# A minibinder on the helical face of SSU72

The starting design is a 63-residue minibinder that rests three helices against the target, RNA polymerase II subunit A C-terminal domain phosphatase SSU72, from Theria. All structures and binding outcomes here come from computed predictions, not measurements.

Target sequence: MPLRVAVVCSSNQNRSMEAHNILSKRGFNVRSFGTGTHVKLPGPAPDKPNVYDFKTTYDQMYNDLLRKDKELYTQNGILHMLDRNRRIKPRPERFQSCKDLFDLILTCEERVYDQVVEDLNSREQETCQPVHVVNVDIQDNPEEATLGAFLICELCQCIQHTEDMENEIEELLQEFEEKSGRAFLHTVCFY

Starting binder: MSAYDILSPRDKRYLRKVLSIFYGRSMESVSEEEIKELFEEFLRERLGGNIEAILRILKIFRR

The binder's Val18, Ile21, Phe22, Phe42, Ile57 and Ile60 gather around one aromatic side chain, the target's Phe150. Beside this hydrophobic cluster, binder residues Lys17, Arg46 and Arg56 form salt bridges with the target's Glu154, Glu18 and Glu144, respectively.

Each candidate carries swaps in the binder and is compared with the baseline, the best design so far.

## Around the target's Thr146 and Phe150

The first candidate has lysine in place of Leu47, which rests on target Thr146, and valine in place of Ile60, which touches target Phe150, Leu151, Glu154 and Lys179. What follows for predicted binding is severe impairment. No reliable pose emerges, so lost hydrophobic packing is only a plausible cause, and neither swap can be singled out.

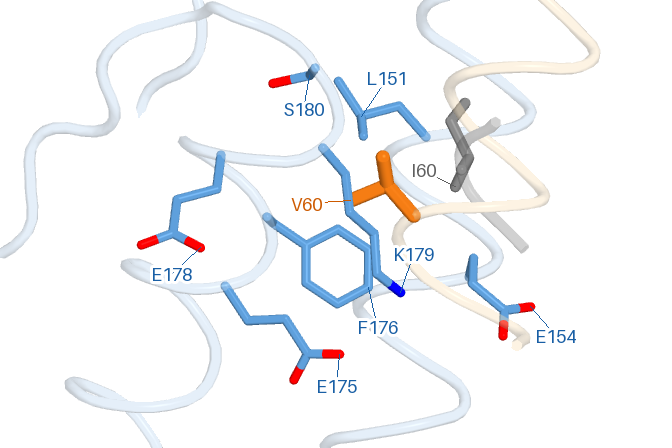
Valine in place of Ile60, overlaid on the earlier pose near target Leu151, Glu154 and Lys179, with the old side chain gray, the new one orange and target residues blue. The close-ups each come from a single predicted structure, whose polar contacts are dashed; some don't hold up in repeat predictions, and the text doesn't count them.

Next come tyrosine in place of Phe22 and lysine in place of Arg46. The phenylalanine contacts target Ile22 and Phe150 and has a backbone hydrogen bond with Lys25; the arginine pairs with target Glu18 and hydrogen-bonds to Thr146, near the positive Arg84. Due to these swaps, the predicted interaction is reinforced, and both enter the baseline. Tyrosine keeps the backbone bond and lysine the salt bridge, but the ring packing and the bond to Thr146 disappear. The contacts do not explain the gain.

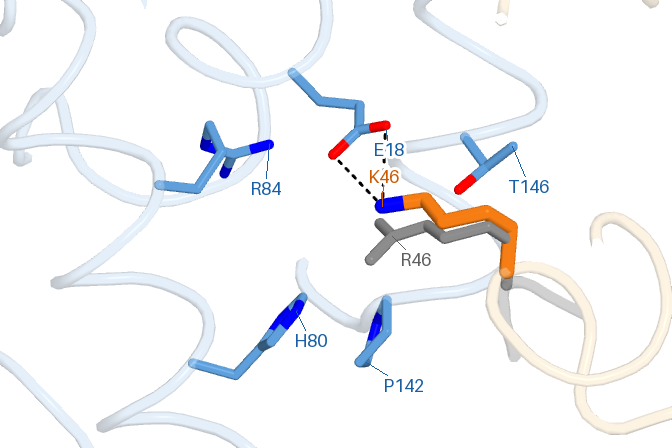
Lysine in place of Arg46, with target Glu18, Arg84 and Thr146.

Leucine now goes in place of Lys46, the partner of target Glu18, and phenylalanine in place of Leu47, which lies against target Thr146. The prediction flags this candidate as probably far looser than the baseline. Its placement is uncertain, but leucine cannot form a salt bridge, and the added ring may crowd its neighbors.

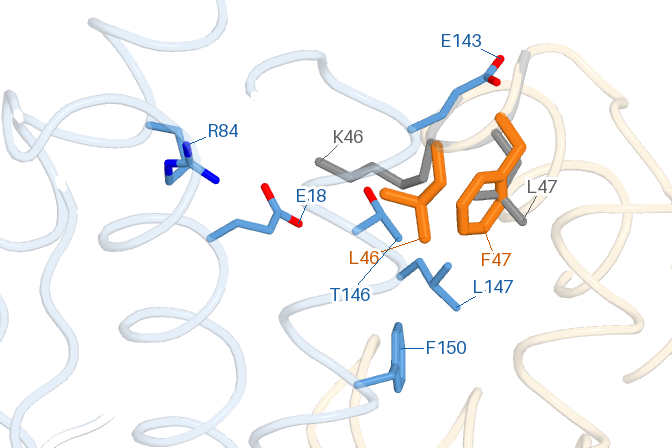
Leucine in place of Lys46 and phenylalanine in place of Leu47, overlaid on the earlier pose near target Glu18 and Thr146.

The binder next receives histidine in place of Phe42, which presses against target Thr146 and Phe150, and glutamate in place of Asn50, a loop residue without a steady contact. The predicted consequence is a large impairment, with no dependable pose. A polar ring may suit the hydrophobic cluster poorly, though the glutamate could also contribute.

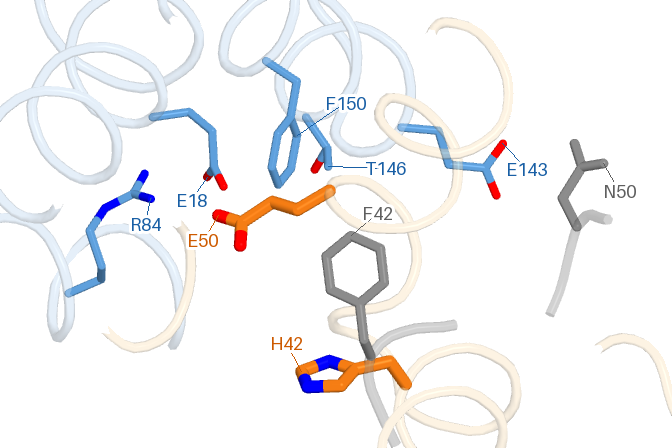
Histidine in place of Phe42 and glutamate in place of Asn50, overlaid on the earlier pose near target Glu143, Thr146 and Phe150.

A single swap puts glutamine in place of Val18, which touches target Phe150. Due to this change, the modelled interaction is badly undermined, and the binder cannot be placed with confidence. A longer, polar side chain probably fits poorly where a compact hydrocarbon meets an aromatic ring.

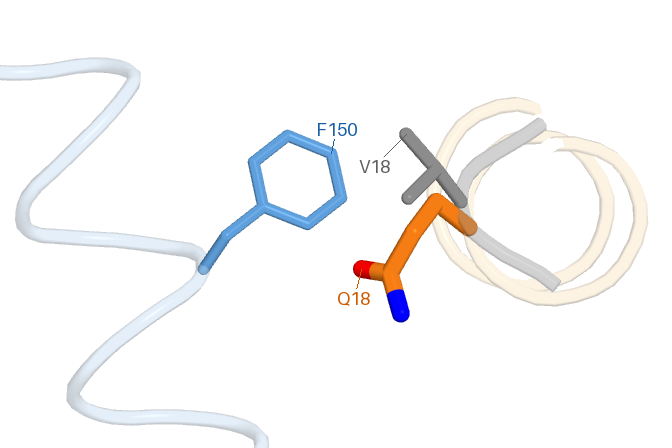
Glutamine in place of Val18, overlaid on the earlier pose beside target Phe150.

## The binder's third helix and amino terminus

Leucine goes in place of Phe61, which leans on target Glu154. Predicted binding is probably indistinguishable from the baseline, so phenylalanine stays. Leucine only grazes that glutamate, and binder Ile60 loses its contact with target Phe150. The ring at position 61 seems dispensable when another hydrophobic group replaces it.

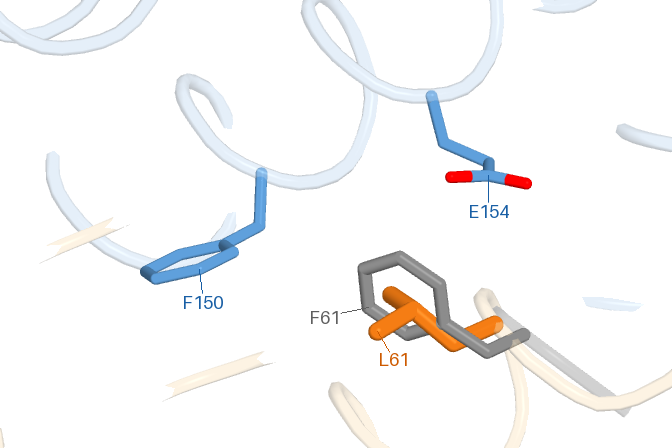
Leucine in place of Phe61, with target Phe150 and Glu154.

The following candidate has glutamine in place of Met1, which makes no lasting contact, and methionine in place of Arg56, which in this baseline lies on target Leu147 near the positive Arg182. What follows for predicted binding is enhancement, and both swaps are carried forward.

The new Met56 touches target Leu147 and Ser180. Binder Lys46 gains packing and a backbone hydrogen bond with target Thr146, and binder Lys59 bonds to the backbone of target Lys179. Meanwhile, binder Lys17 loses its bridge to target Glu154, and binder Ile60 leaves target Phe150. Methionine plausibly preserves packing while removing charge repulsion, although its effect is not isolated.

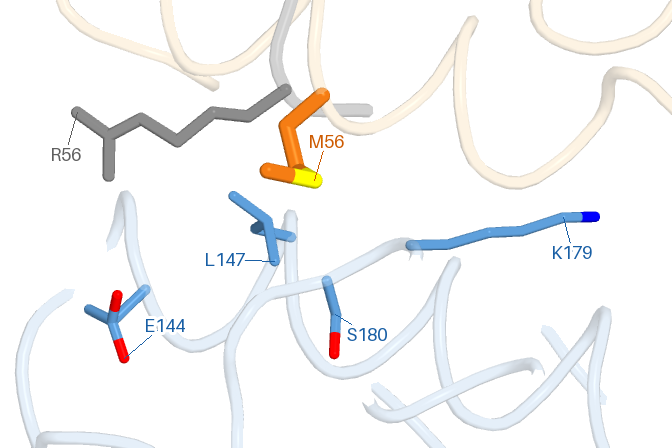
Methionine in place of Arg56, with target Glu144, Leu147 and Ser180.

Asparagine then goes in place of Ala3, a loop residue with no consistent target partner. The predicted interaction is essentially undisturbed, and the swap is not kept. Asparagine finds no partner either. The bond from binder Lys59 to target Lys179 disappears, suggesting that it contributes little.

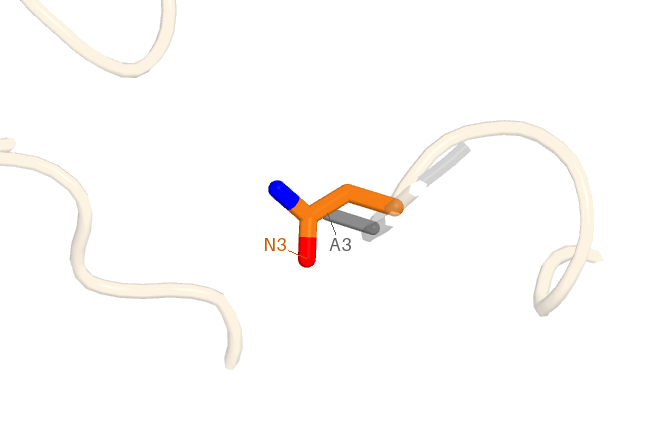
Asparagine in place of Ala3, with no target residue close enough to draw.

Another candidate combines valine in place of Ile60, which contacts target Leu151, Glu154 and Lys179, with lysine in place of Phe61, now against target Phe150 and Glu154. It is flagged as probably much looser in the prediction, and no trustworthy pose results. Lysine might in principle pair with the glutamate, but the loss of hydrophobic surface may outweigh any attraction.

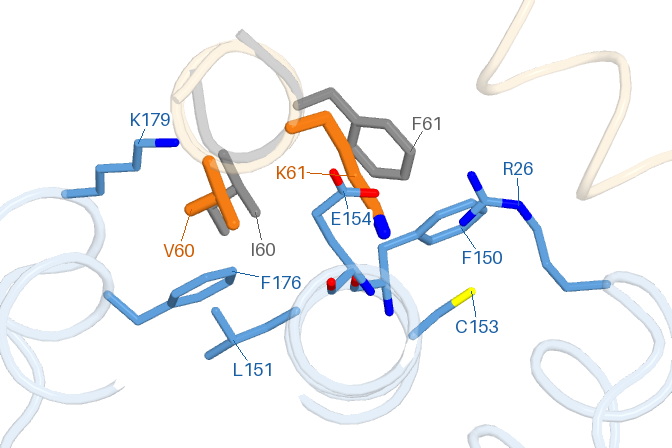
Valine in place of Ile60 and lysine in place of Phe61, overlaid on the earlier pose near target Phe150, Leu151 and Glu154.

Tyrosine goes in place of both Ile57 and Phe61, which share target Phe150 and also touch its neighbors Leu147 and Glu154, respectively. The computed result is a severe impairment of binding. With no settled pose, the cause is conjecture: extra bulk at position 57, perhaps, or hydroxyl groups buried without partners.

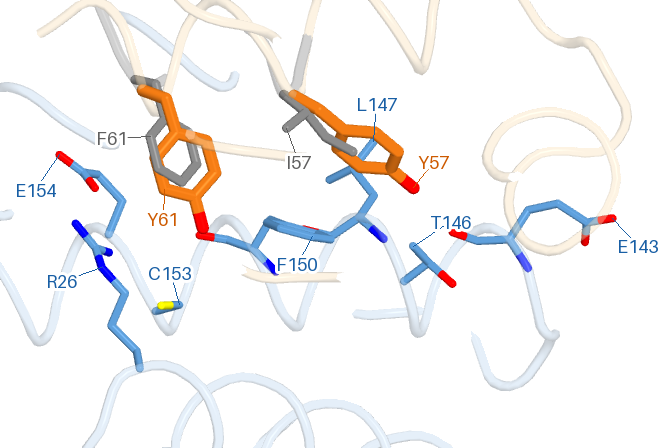
Tyrosine in place of Ile57 and Phe61, overlaid on the earlier pose near target Leu147, Phe150 and Glu154.

## The hydrophobic center and its charged rim

Alanine goes in place of Lys46, which bridges to target Glu18 and both touches and hydrogen-bonds with Thr146. Due to this swap alone, the predicted interaction is greatly undermined. The binder adopts a different pose, where alanine just brushes target Leu147 and Phe150. A long, positive side chain likely anchors this helix, consistent with arginine and lysine both serving here and the leucine-containing candidate faring poorly.

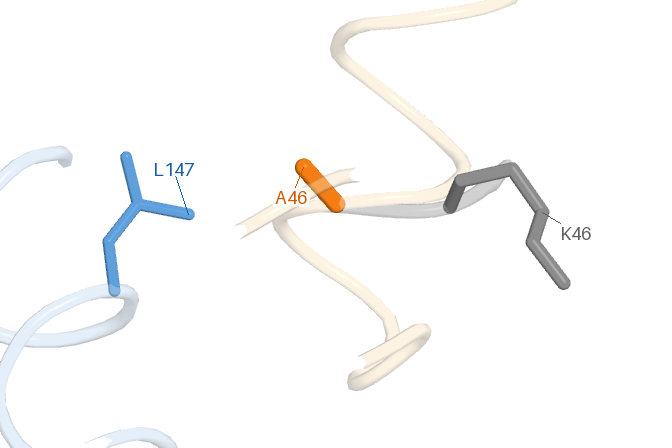
Alanine in place of Lys46 near target Leu147, with the old binder overlaid on the new pose.

Next are alanine in place of Ile57, which covers target Leu147 and Phe150, and leucine in place of Ile60, which meets target Leu151, Glu154 and Lys179. The pair is expected to bind far more loosely than the baseline, and its pose is unreliable. Alanine may leave a cavity, while leucine's different branching may disturb the fit.

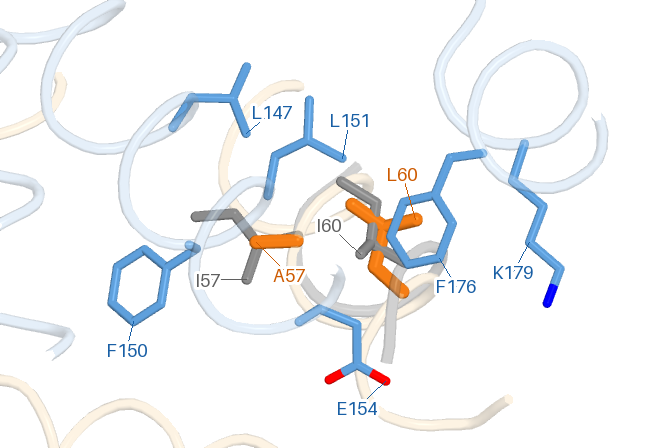
Leucine in place of Ile60 and alanine in place of Ile57, with target Leu147, Phe150 and Leu151.

The binder is then changed by valine in place of Ile21, which sits against target Arg26 and Phe150. What follows is a large predicted impairment. Valine retains both partners, and binder Tyr22 even gains contact with target Phe150, so the contacts do not account for the drop. The missing carbon may matter for a snug fit.

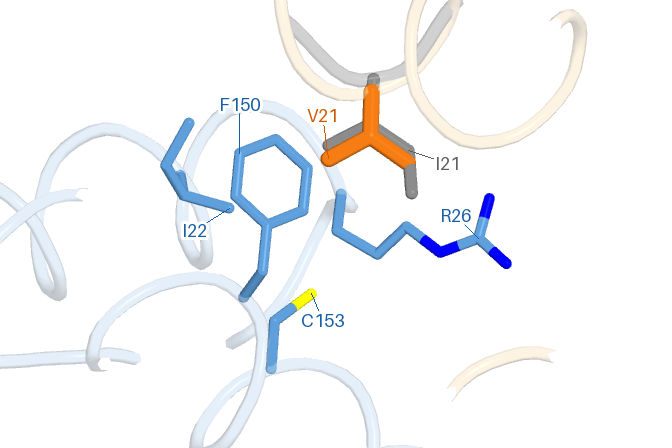
Valine in place of Ile21, with target Ile22, Arg26, Phe150 and Cys153.

Glutamate goes in place of Lys17, whose positive charge lies close to target Arg26. Due to this reversal, the modelled interaction is reinforced, and the swap joins the baseline. The new Glu17 forms a salt bridge with that arginine, likely turning repulsion into attraction, despite the nearby negative charge of target Glu154. Elsewhere, binder Ile60 gains contact with target Phe176, binder Arg63 approaches target Arg26, and binder Lys59 loses its hydrogen bond to target Lys179.

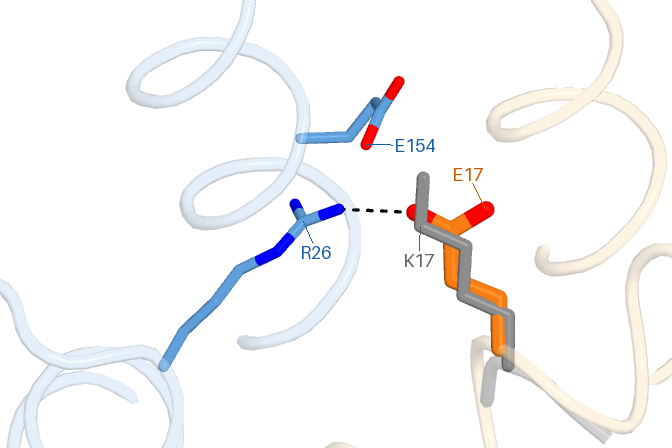
Glutamate in place of Lys17, with target Arg26 and Glu154.

Valine in place of Ile21 returns, now with leucine in place of Met56. The isoleucine touches target Arg26 and Phe150, and the methionine target Leu147 and Ser180. The prediction marks this candidate as probably looser than the baseline. Both replacements keep those partners, and binder Tyr22 again reaches target Phe150, but binder Ile60 loses its backbone bond with target Lys179. Valine is the likelier cause, given its earlier result alone; leucine's own effect is unresolved.

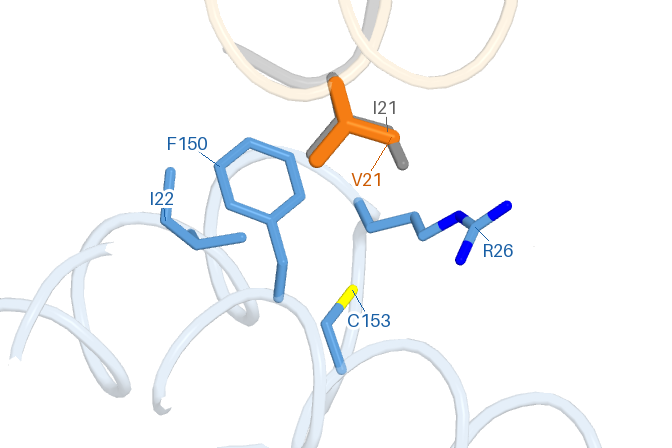
Valine in place of Ile21, beside target Arg26 and Phe150.

## The binder's loops and their neighbors

Methionine goes in place of Glu28, which has no regular target contact, and glutamate in place of Arg62, which has a backbone hydrogen bond with target Lys179. No net effect on binding is predicted, and neither swap is retained. Methionine finds no steady partner and the backbone bond survives, presumably because it does not depend on the charge at position 62.

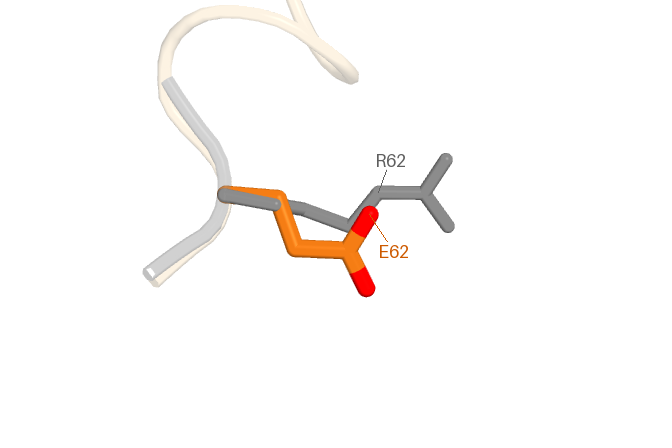
Glutamate in place of Arg62, with no target residue near enough to draw.

Lysine goes in place of Gly48, which skims target Glu143, and valine in place of Ile57, which rests on target Leu147 and Phe150. Due to these swaps, the predicted interaction is undermined. Lysine gains packing and a salt bridge with the glutamate, and valine keeps both partners, so the contacts leave the loss unexplained. Valine may fill the space less well, or the loop may need glycine's flexibility.

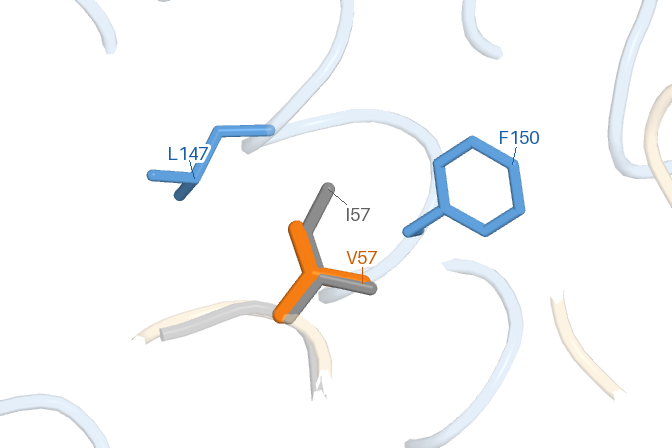
Valine in place of Ile57, with target Leu147 and Phe150.

## The whole interface

The best design has glutamine in place of Met1, glutamate in place of Lys17, tyrosine in place of Phe22, lysine in place of Arg46 and methionine in place of Arg56. It is predicted to bind far better than the starting design, with a confidently modelled interface.

Final binder: QSAYDILSPRDKRYLREVLSIYYGRSMESVSEEEIKELFEEFLREKLGGNIEAILMILKIFRR

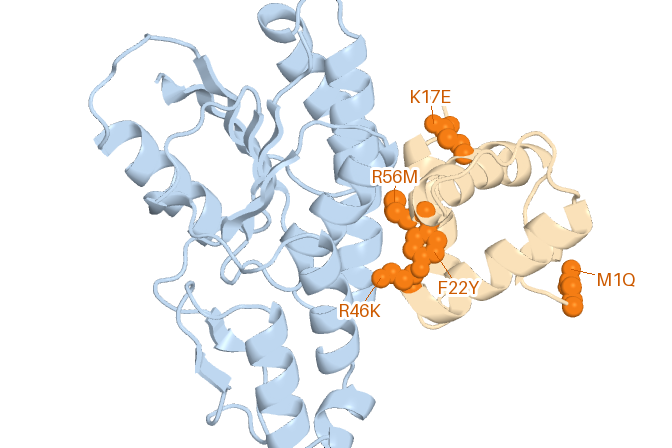
The final complex, with the target pale blue, the binder pale orange and side chains that differ from the start as orange spheres.

The predictions favor a close-fitting hydrophobic surface around target Phe150 and its neighbors, supplied by binder Val18, Ile21, Phe42, Leu47, Ile57, Ile60 and Phe61. Single swaps make the clearest case for a nonpolar residue at position 18 and the full isoleucine at 21, while 61 tolerates leucine. Evidence for the others comes from paired swaps.

At the rim, the predictions favor a long, positive side chain at binder position 46, facing target Glu18, and a negative one at 17, facing target Arg26. Methionine at 56 and tyrosine at 22 belong to favorable pairs, though neither is tested alone. The changes to avoid are adding polarity to the central cluster, shortening its isoleucines and removing the anchor at 46. A new salt bridge at the edge does not guarantee better predicted binding when the center changes too.